The starting design was a nanobody (VHH) set against the strands and neighbouring loops of a DUF7683 domain-containing protein from Vibrio.

Target sequence, possibly one domain of the full protein: MKVCRSITQFSNQTEEYLGEYLLNSFDLPLFQEKFEETDSNDPMYACYPVREIHISFLSSYLDEKIQWDFEKYSYFLEATSI

Starting nanobody: QVQLVESGGGLVQAGGSLRLSCAASGFTSSIIQMGWYRQAPGKQRELVAAIRGDGATLYADFVEGRFTISRGNAKNTVYLQMNSLSVEDTAVYYCATAARDADGPFRTYWGQGTQVTVSS

A model of the two together, with the target as the first chain:
């Protein structure tokens, strides 16, 4: 079954879901390393917080340029079935 | 105090069905994701299904359309409908909730687990 990967965005103030930015590609071993997932058999289907240290890495996997603002928003790497 | 309570596990014959329930309480901020993991003896824990705050779902490949995750009327309740069970589905099933406490870091909270045993 295919999986879609995205960066979800939430308001820090209201906790409301604001939308998502789809990844145009995904490299499991590299994402495991960057997001510190130590189990090499984990497909990273859990919800992973995105921090400022991830921005440069993520830029090559996104068609849209995210206007990052960690003061106002929280971002997560998530997966969904398609 | 955060608490996850699972129910619905048990013994079922192959081809049968079970419905797992998980109620989460004690959270002070929004839950981002709820889901079910399982662990069979000698294996690592693996995700079975998850549901996001917006209702989008995720299923592991081995589910193959047999299980359905859903949310209850109370936003902090999640169900797993398990159909067409086989002996390979025998495991302890854990409810998990990804959330950020109001003043704390993001973390995943786990239930104590419920045993599902499928006999041939």
């Amino acid at each position: 079954m295919k999986v879609c990967r995205s960066i979800t965005q939430f308001s820090n103030q209201t906790e409301e879901y604001l939308g998502e930015y789809l990844l145009n590609s995904f490299d499991l071993p590299l994402f495991q390393e960057k997001f510190e997932e130590t189990d090499s058999n984990d497909p990273m289907y859990a919800c992973y917080p995105v921090r400022e240290i991830h921005i440069s890495f993520l830029s090559s996997y996104l068609d849209e340029k995210i206007q990052w603002d960690f003061e106002k928003y929280s971002y997560f790497l998530e997966a969904t079935s398609i | 105090q955060v608490q996850l309570v699972e129910s619905g596990g048990g013994l079922v014959q192959a081809g049968g069905s079970l419905r797992l329930s998980c109620a989460a309480s004690g959270f002070t901020s929004s839950i981002i994701q709820m889901g079910w993991y399982r662990q069979a003896p000698g294996k690592q824990r693996e995700l079975v299904a998850a549901i996001r705050g917006d209702g989008a779902t995720l299923y592991a490949d081995f589910v193959e359309g047999r299980f359905t995750i859903s949310r209850g009327n109370a936003k902090n309740t999640v169900y797993l409908q398990m159909n067409s069970l086989s002996v390979e589905d025998t495991a302890v099933y854990y409810c998990a909730t990804a959330a950020r406490d109001a003043d704390g870091p993001f973390r995943t909270y786990w239930g104590q687990g419920t045993q599902v045993t499928v006999s041939s």

All structures were predicted, and every binding outcome was computed from them rather than measured. Residues are numbered sequentially along each chain, not by an antibody scheme.

In the binder's CDR1, Ser29 and Ser30 met target Glu15, while Ile32 lay against target Phe10 and Phe76. In CDR2, Arg52 formed a salt bridge with target Glu20, Leu58 rested against the target surface around Tyr45 and Ala79, and the backbones of Thr57 and Tyr59 hydrogen-bonded to target Ser81. From CDR3, Phe106 covered target Cys47, Pro49 and Phe76. Each trial made one swap in the parent sequence, meaning the best binder so far, and was compared with it.

## Trial 1: position 52

Swapping arginine 52 to threonine in CDR2 was predicted to impair binding. The arginine had paired with target Glu20 and lain against Glu78 and Thr80. The variant could not be placed reliably on the target, so its contacts were unknown, but a short, neutral side chain probably lacked the reach and charge for this acidic patch. Arg52 stayed.

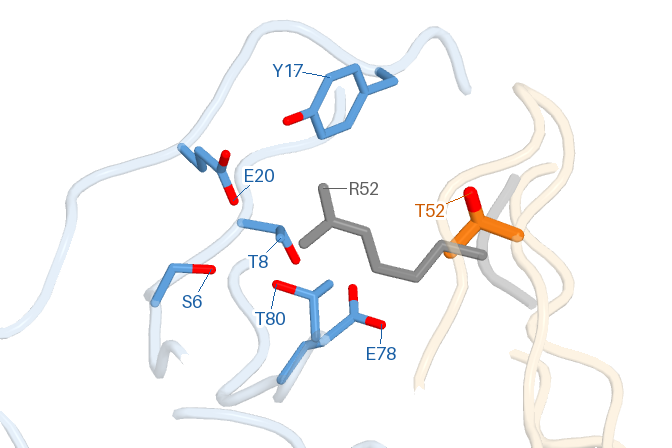
Arginine 52 (gray) to threonine (orange), with the variant overlaid on the parent's pose and target residues, including Glu20, Glu78 and Thr80, in blue. The close-ups each come from a single predicted structure, whose polar contacts are dashed; the discussion ignores those that don't recur across predictions.

## Trial 2: position 58

Predicted binding was weaker after the CDR2 swap of leucine 58 to asparagine. Leucine had nestled among target Val3, Tyr45, Ala79 and Thr80, a largely nonpolar group. No trustworthy arrangement emerged for the variant. A plausible explanation was that an amide pays to shed its water and would gain little in return here. The swap was dropped.

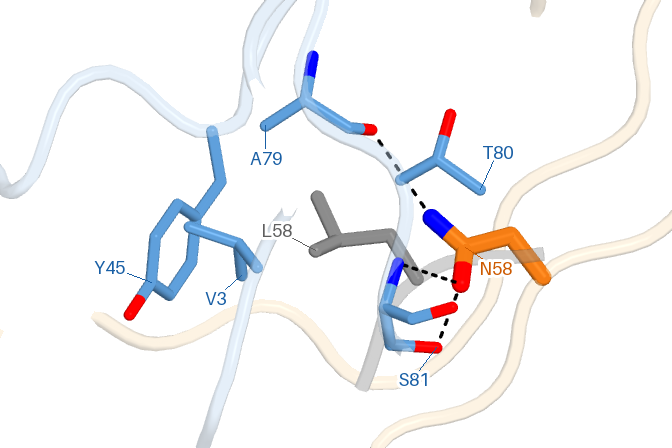
Leucine 58 to asparagine, beside target Val3, Tyr45, Ala79, Thr80 and Ser81.

## Trial 3: position 29

Changing serine 29 to arginine in CDR1 was computed to be favorable. Serine had simply touched target Glu15, whereas arginine kept that contact and added a salt bridge. Binder Asp61, in the framework, also settled against target Met1. Matching a positive side chain to an acidic loop residue was the likeliest source of the gain, and Arg29 entered the parent sequence.

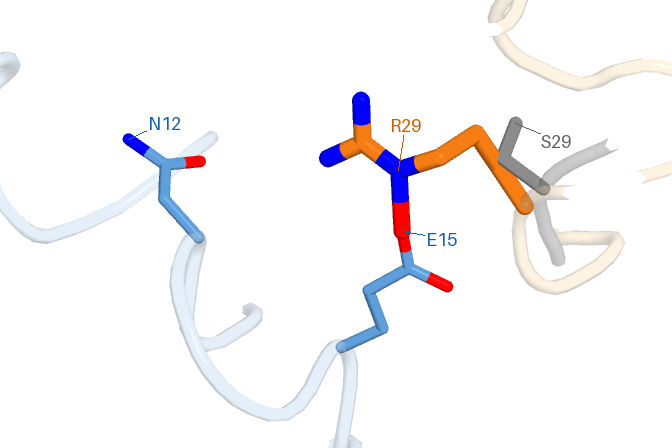
Serine 29 to arginine, near target Asn12 and Glu15.

## Trial 4: position 58

With the swap of leucine 58 to isoleucine, the modelled interaction got stronger. Isoleucine retained target Val3, Tyr45, Ala79 and Thr80 as neighbours and also reached Ser81. The binder's framework gained contacts with target Asp39 and Ala46 and a hydrogen bond to Tyr45, although packing against target Tyr17 and Met1 was lost. The two side chains are equal in size, so branching nearer the backbone presumably fitted better. Ile58 was carried forward.

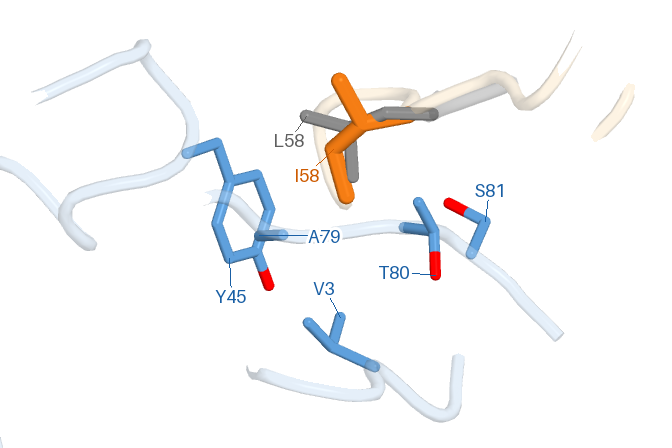
Leucine 58 to isoleucine, among target Val3, Tyr45, Ala79, Thr80 and Ser81.

## Trial 5: position 59

The CDR2 swap of tyrosine 59 to asparagine was predicted to be neutral. Both residues hydrogen-bonded to target Ser81 through their backbone, which probably explained why the ring was dispensable. Elsewhere, contacts with target Tyr17 and Ser74 appeared as those with Asp39 and Ala46 disappeared. The parent sequence kept Tyr59.

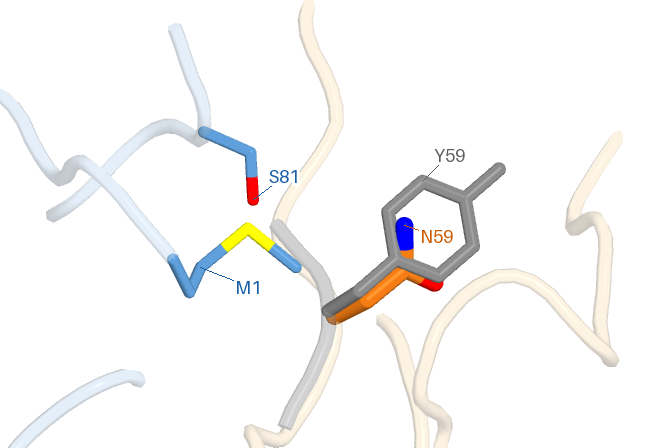
Tyrosine 59 to asparagine, with target Met1 and Ser81.

## Trial 6: position 59

Changing tyrosine 59 to histidine left predicted binding about the same. Histidine only grazed target Tyr45 and Ser81, without the backbone hydrogen bond, and framework contacts with target Asp39 and Ala46 fell away. Even that hydrogen bond therefore seemed to contribute little. Histidine was not adopted.

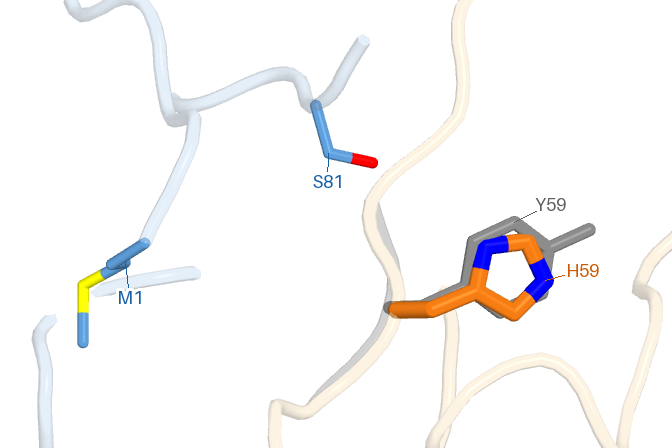
Tyrosine 59 to histidine, with target Met1 and Ser81.

## Trial 7: position 58

Swapping isoleucine 58 to phenylalanine was predicted to be strongly deleterious. The ring touched the same target residues as isoleucine. Around it, the binder lost contacts with target Asp39 and Ala46, binder Ala56 left target Thr80, and contacts formed with target Tyr17 and Met1. These exchanges did not clearly explain so large a drop, though a bulky, flat ring may have fitted poorly. Ile58 remained.

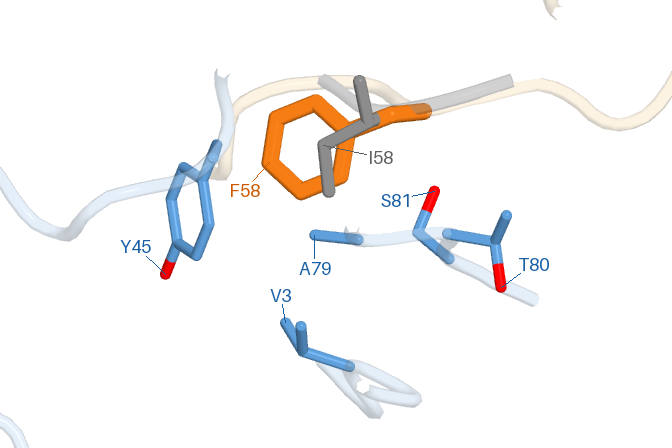
Isoleucine 58 to phenylalanine, among target Val3, Tyr45, Ala79, Thr80 and Ser81.

## Trial 8: position 98

In CDR3, the swap of alanine 98 to phenylalanine was predicted to improve binding. Alanine had scarcely reached target Cys47, but phenylalanine lay against Cys47, Pro49 and Phe76. Proline and aromatic rings make good partners for a phenyl group, which probably filled underused space on this hydrophobic patch. Other contacts shifted too, with gains at target Tyr17 and Ser74 and losses at Ala46, Glu78 and Ser81. Phe98 joined the parent sequence.

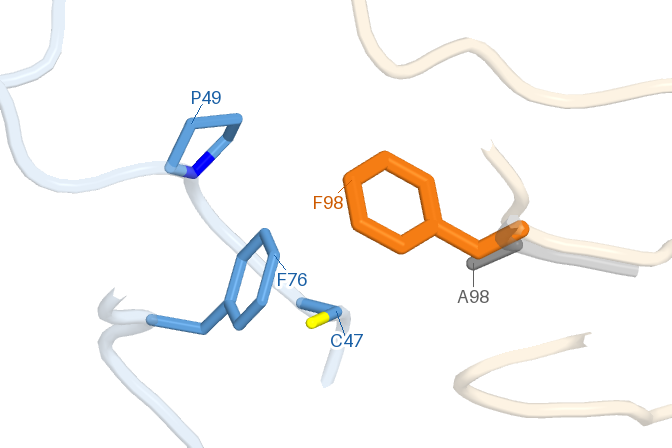
Alanine 98 to phenylalanine, facing target Cys47, Pro49 and Phe76.

## Trial 9: position 57

The modelled interaction was essentially unchanged by swapping threonine 57 to alanine in CDR2. Either residue formed a backbone-to-backbone hydrogen bond with target Ser81, suggesting that the side chain mattered little. Binder Arg52 lost its contact with target Tyr17 at no evident cost. Thr57 was retained.

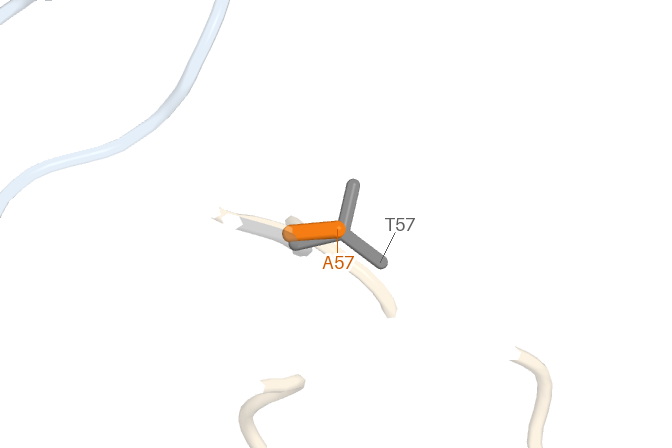
Threonine 57 to alanine, with no target residue near enough to be drawn.

## Trial 10: position 54

Predicted binding was stronger after changing aspartate 54 to valine in CDR2. Both residues rested on target Tyr17, but valine offered the ring a nonpolar partner. Meanwhile, binder Arg52 left that tyrosine, lay along target Glu78 and hydrogen-bonded to target Thr80. The benefit could have come from the hydrophobic contact, the resettled arginine or the removal of a negative charge near an acidic surface. Val54 was carried forward.

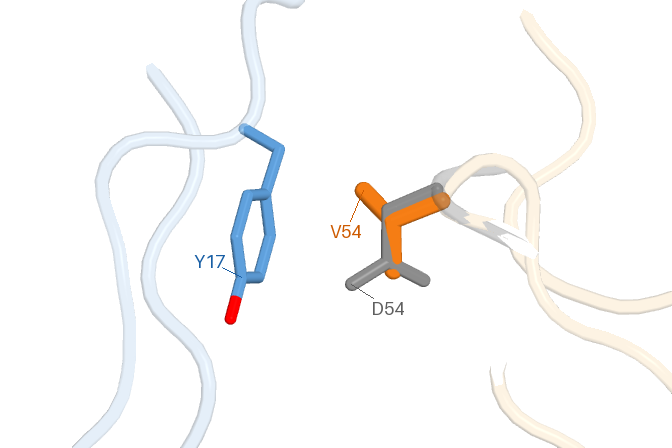
Aspartate 54 to valine, next to target Tyr17.

## Trial 11: position 58

Returning isoleucine 58 to leucine was computed to be highly unfavorable. Leucine held on to target Tyr45, Ala79 and Thr80 but no longer reached Val3 or Ser81. Binder Arg52 also lost a salt bridge with target Glu78, and binder Ile32 parted from target Phe76, although binder Gln33 gained target Cys47. The result agreed with trial 4 and suggested that branching here influenced how the whole nanobody sat. Isoleucine stayed.

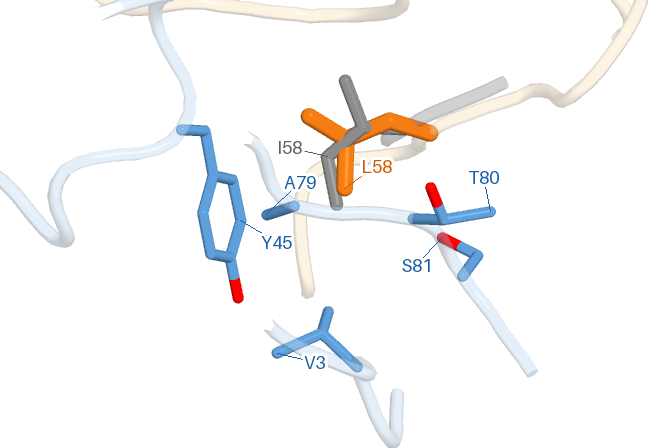
Isoleucine 58 to leucine, among target Val3, Tyr45, Ala79, Thr80 and Ser81.

## Trial 12: position 52

The modelled interaction got weaker with the swap of arginine 52 to tyrosine. By now, arginine formed salt bridges with both Glu20 and Glu78 of the target. Tyrosine preserved the hydrogen bond to target Thr80 and touched Thr8, Glu78 and Ala79, but replaced neither charge pair. Together with the threonine trial, this pointed to a need for positive charge that bulk could not meet. Arg52 was kept.

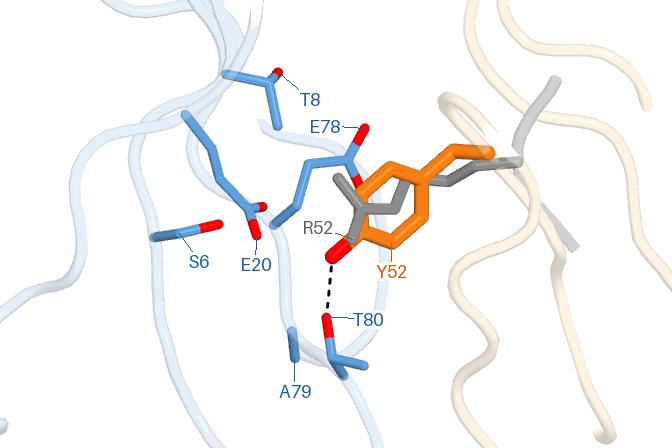
Arginine 52 to tyrosine, with target residues including Thr8, Glu20, Glu78 and Thr80.

## Trial 13: position 29

Swapping arginine 29 to histidine was predicted to be neutral. Arginine had made a salt bridge with target Glu15 and a hydrogen bond to the backbone of target Asn12. Histidine touched and hydrogen-bonded to the same glutamate, while binder Arg100 gained hydrogen bonds to target Asn12 and Ser74. These bonds may have compensated, so the salt bridge did not appear essential. Arg29 remained in the parent sequence.

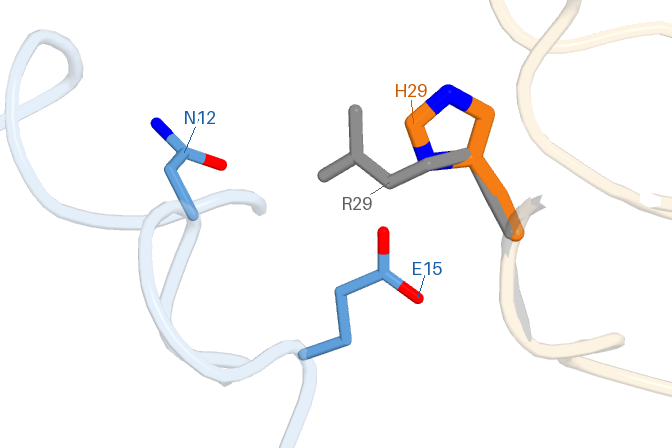
Arginine 29 to histidine, near target Asn12 and Glu15.

## Trial 14: position 98

Predicted binding held steady on changing phenylalanine 98 to methionine. The flexible, nonpolar chain covered target Cys47, Pro49 and Phe76 as the ring had, and binder Gln33 also met that cysteine. Hydrophobic coverage thus seemed more important than aromaticity. With no gain from the swap, Phe98 stayed.

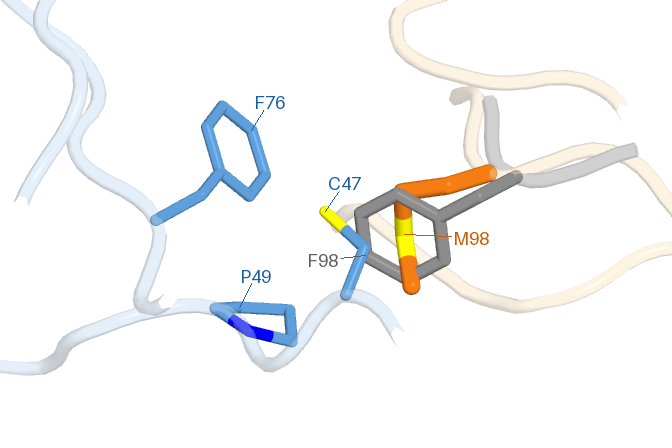
Phenylalanine 98 to methionine, facing target Cys47, Pro49 and Phe76.

## Trial 15: position 98

The swap of phenylalanine 98 to tryptophan was predicted to impair binding. Tryptophan touched target Ala46 and Cys47 but gave up Pro49 and Phe76, which both phenylalanine and methionine had reached. The larger indole apparently could not settle into the same space, and the swap was discarded.

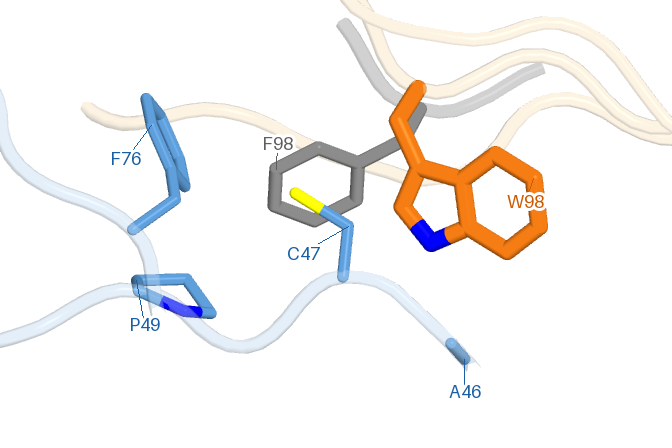
Phenylalanine 98 to tryptophan, with target Ala46, Cys47, Pro49 and Phe76.

## Trial 16: position 30

Changing serine 30 to threonine in CDR1 was computed to be neutral. Each residue lay against target Glu15 and hydrogen-bonded to it through both backbone and side chain. The hydroxyl was conserved, and the extra methyl group seemed to add nothing. Ser30 was retained.

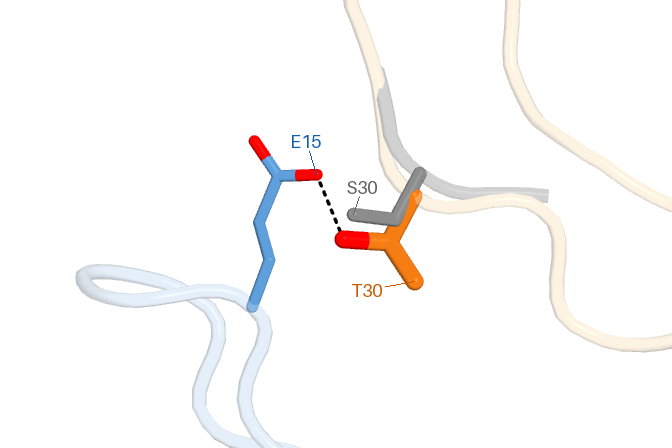
Serine 30 to threonine, beside target Glu15.

## The final design and what the predictions favored

The best design came from trial 10, and its predicted binding was far stronger than that of the start, with a confidently modelled interface. It combined serine 29 to arginine, aspartate 54 to valine, leucine 58 to isoleucine and alanine 98 to phenylalanine.

Final nanobody: QVQLVESGGGLVQAGGSLRLSCAASGFTRSIIQMGWYRQAPGKQRELVAAIRGVGATIYADFVEGRFTISRGNAKNTVYLQMNSLSVEDTAVYYCATFARDADGPFRTYWGQGTQVTVSS

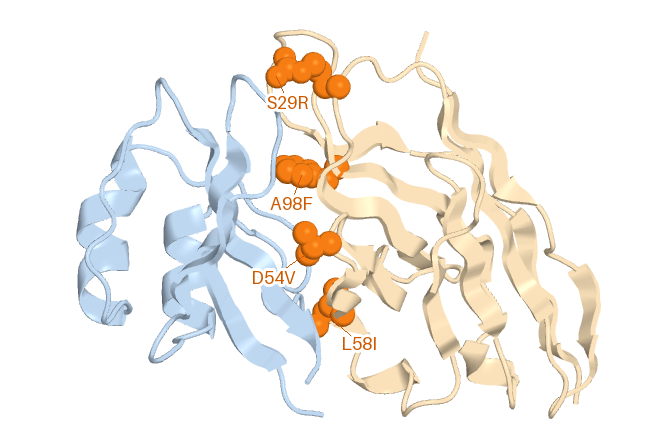
The whole final complex, with the target in pale blue, the binder in pale orange and side chains that differ from the start as orange spheres.

Against the target's acidic residues, the predictions favored arginine at binder position 52, bridging Glu20 and Glu78, and hydrogen-bond donors facing Glu15: arginine or histidine at 29, and serine or threonine at 30. Against its nonpolar surfaces, they favored isoleucine at binder position 58, valine at 54 beside target Tyr17, and phenylalanine or methionine at 98 across target Cys47, Pro49 and Phe76. Binder positions 57 and 59 tolerated the side chains tried.

The swaps to avoid were those that removed the charge at 52, put a polar, aromatic or differently branched residue at 58, or made 98 as small as alanine or as large as tryptophan. In the models, this target rewarded complementary polar partners at its glutamates and hydrophobic side chains of closely matched size and shape on the patches around them.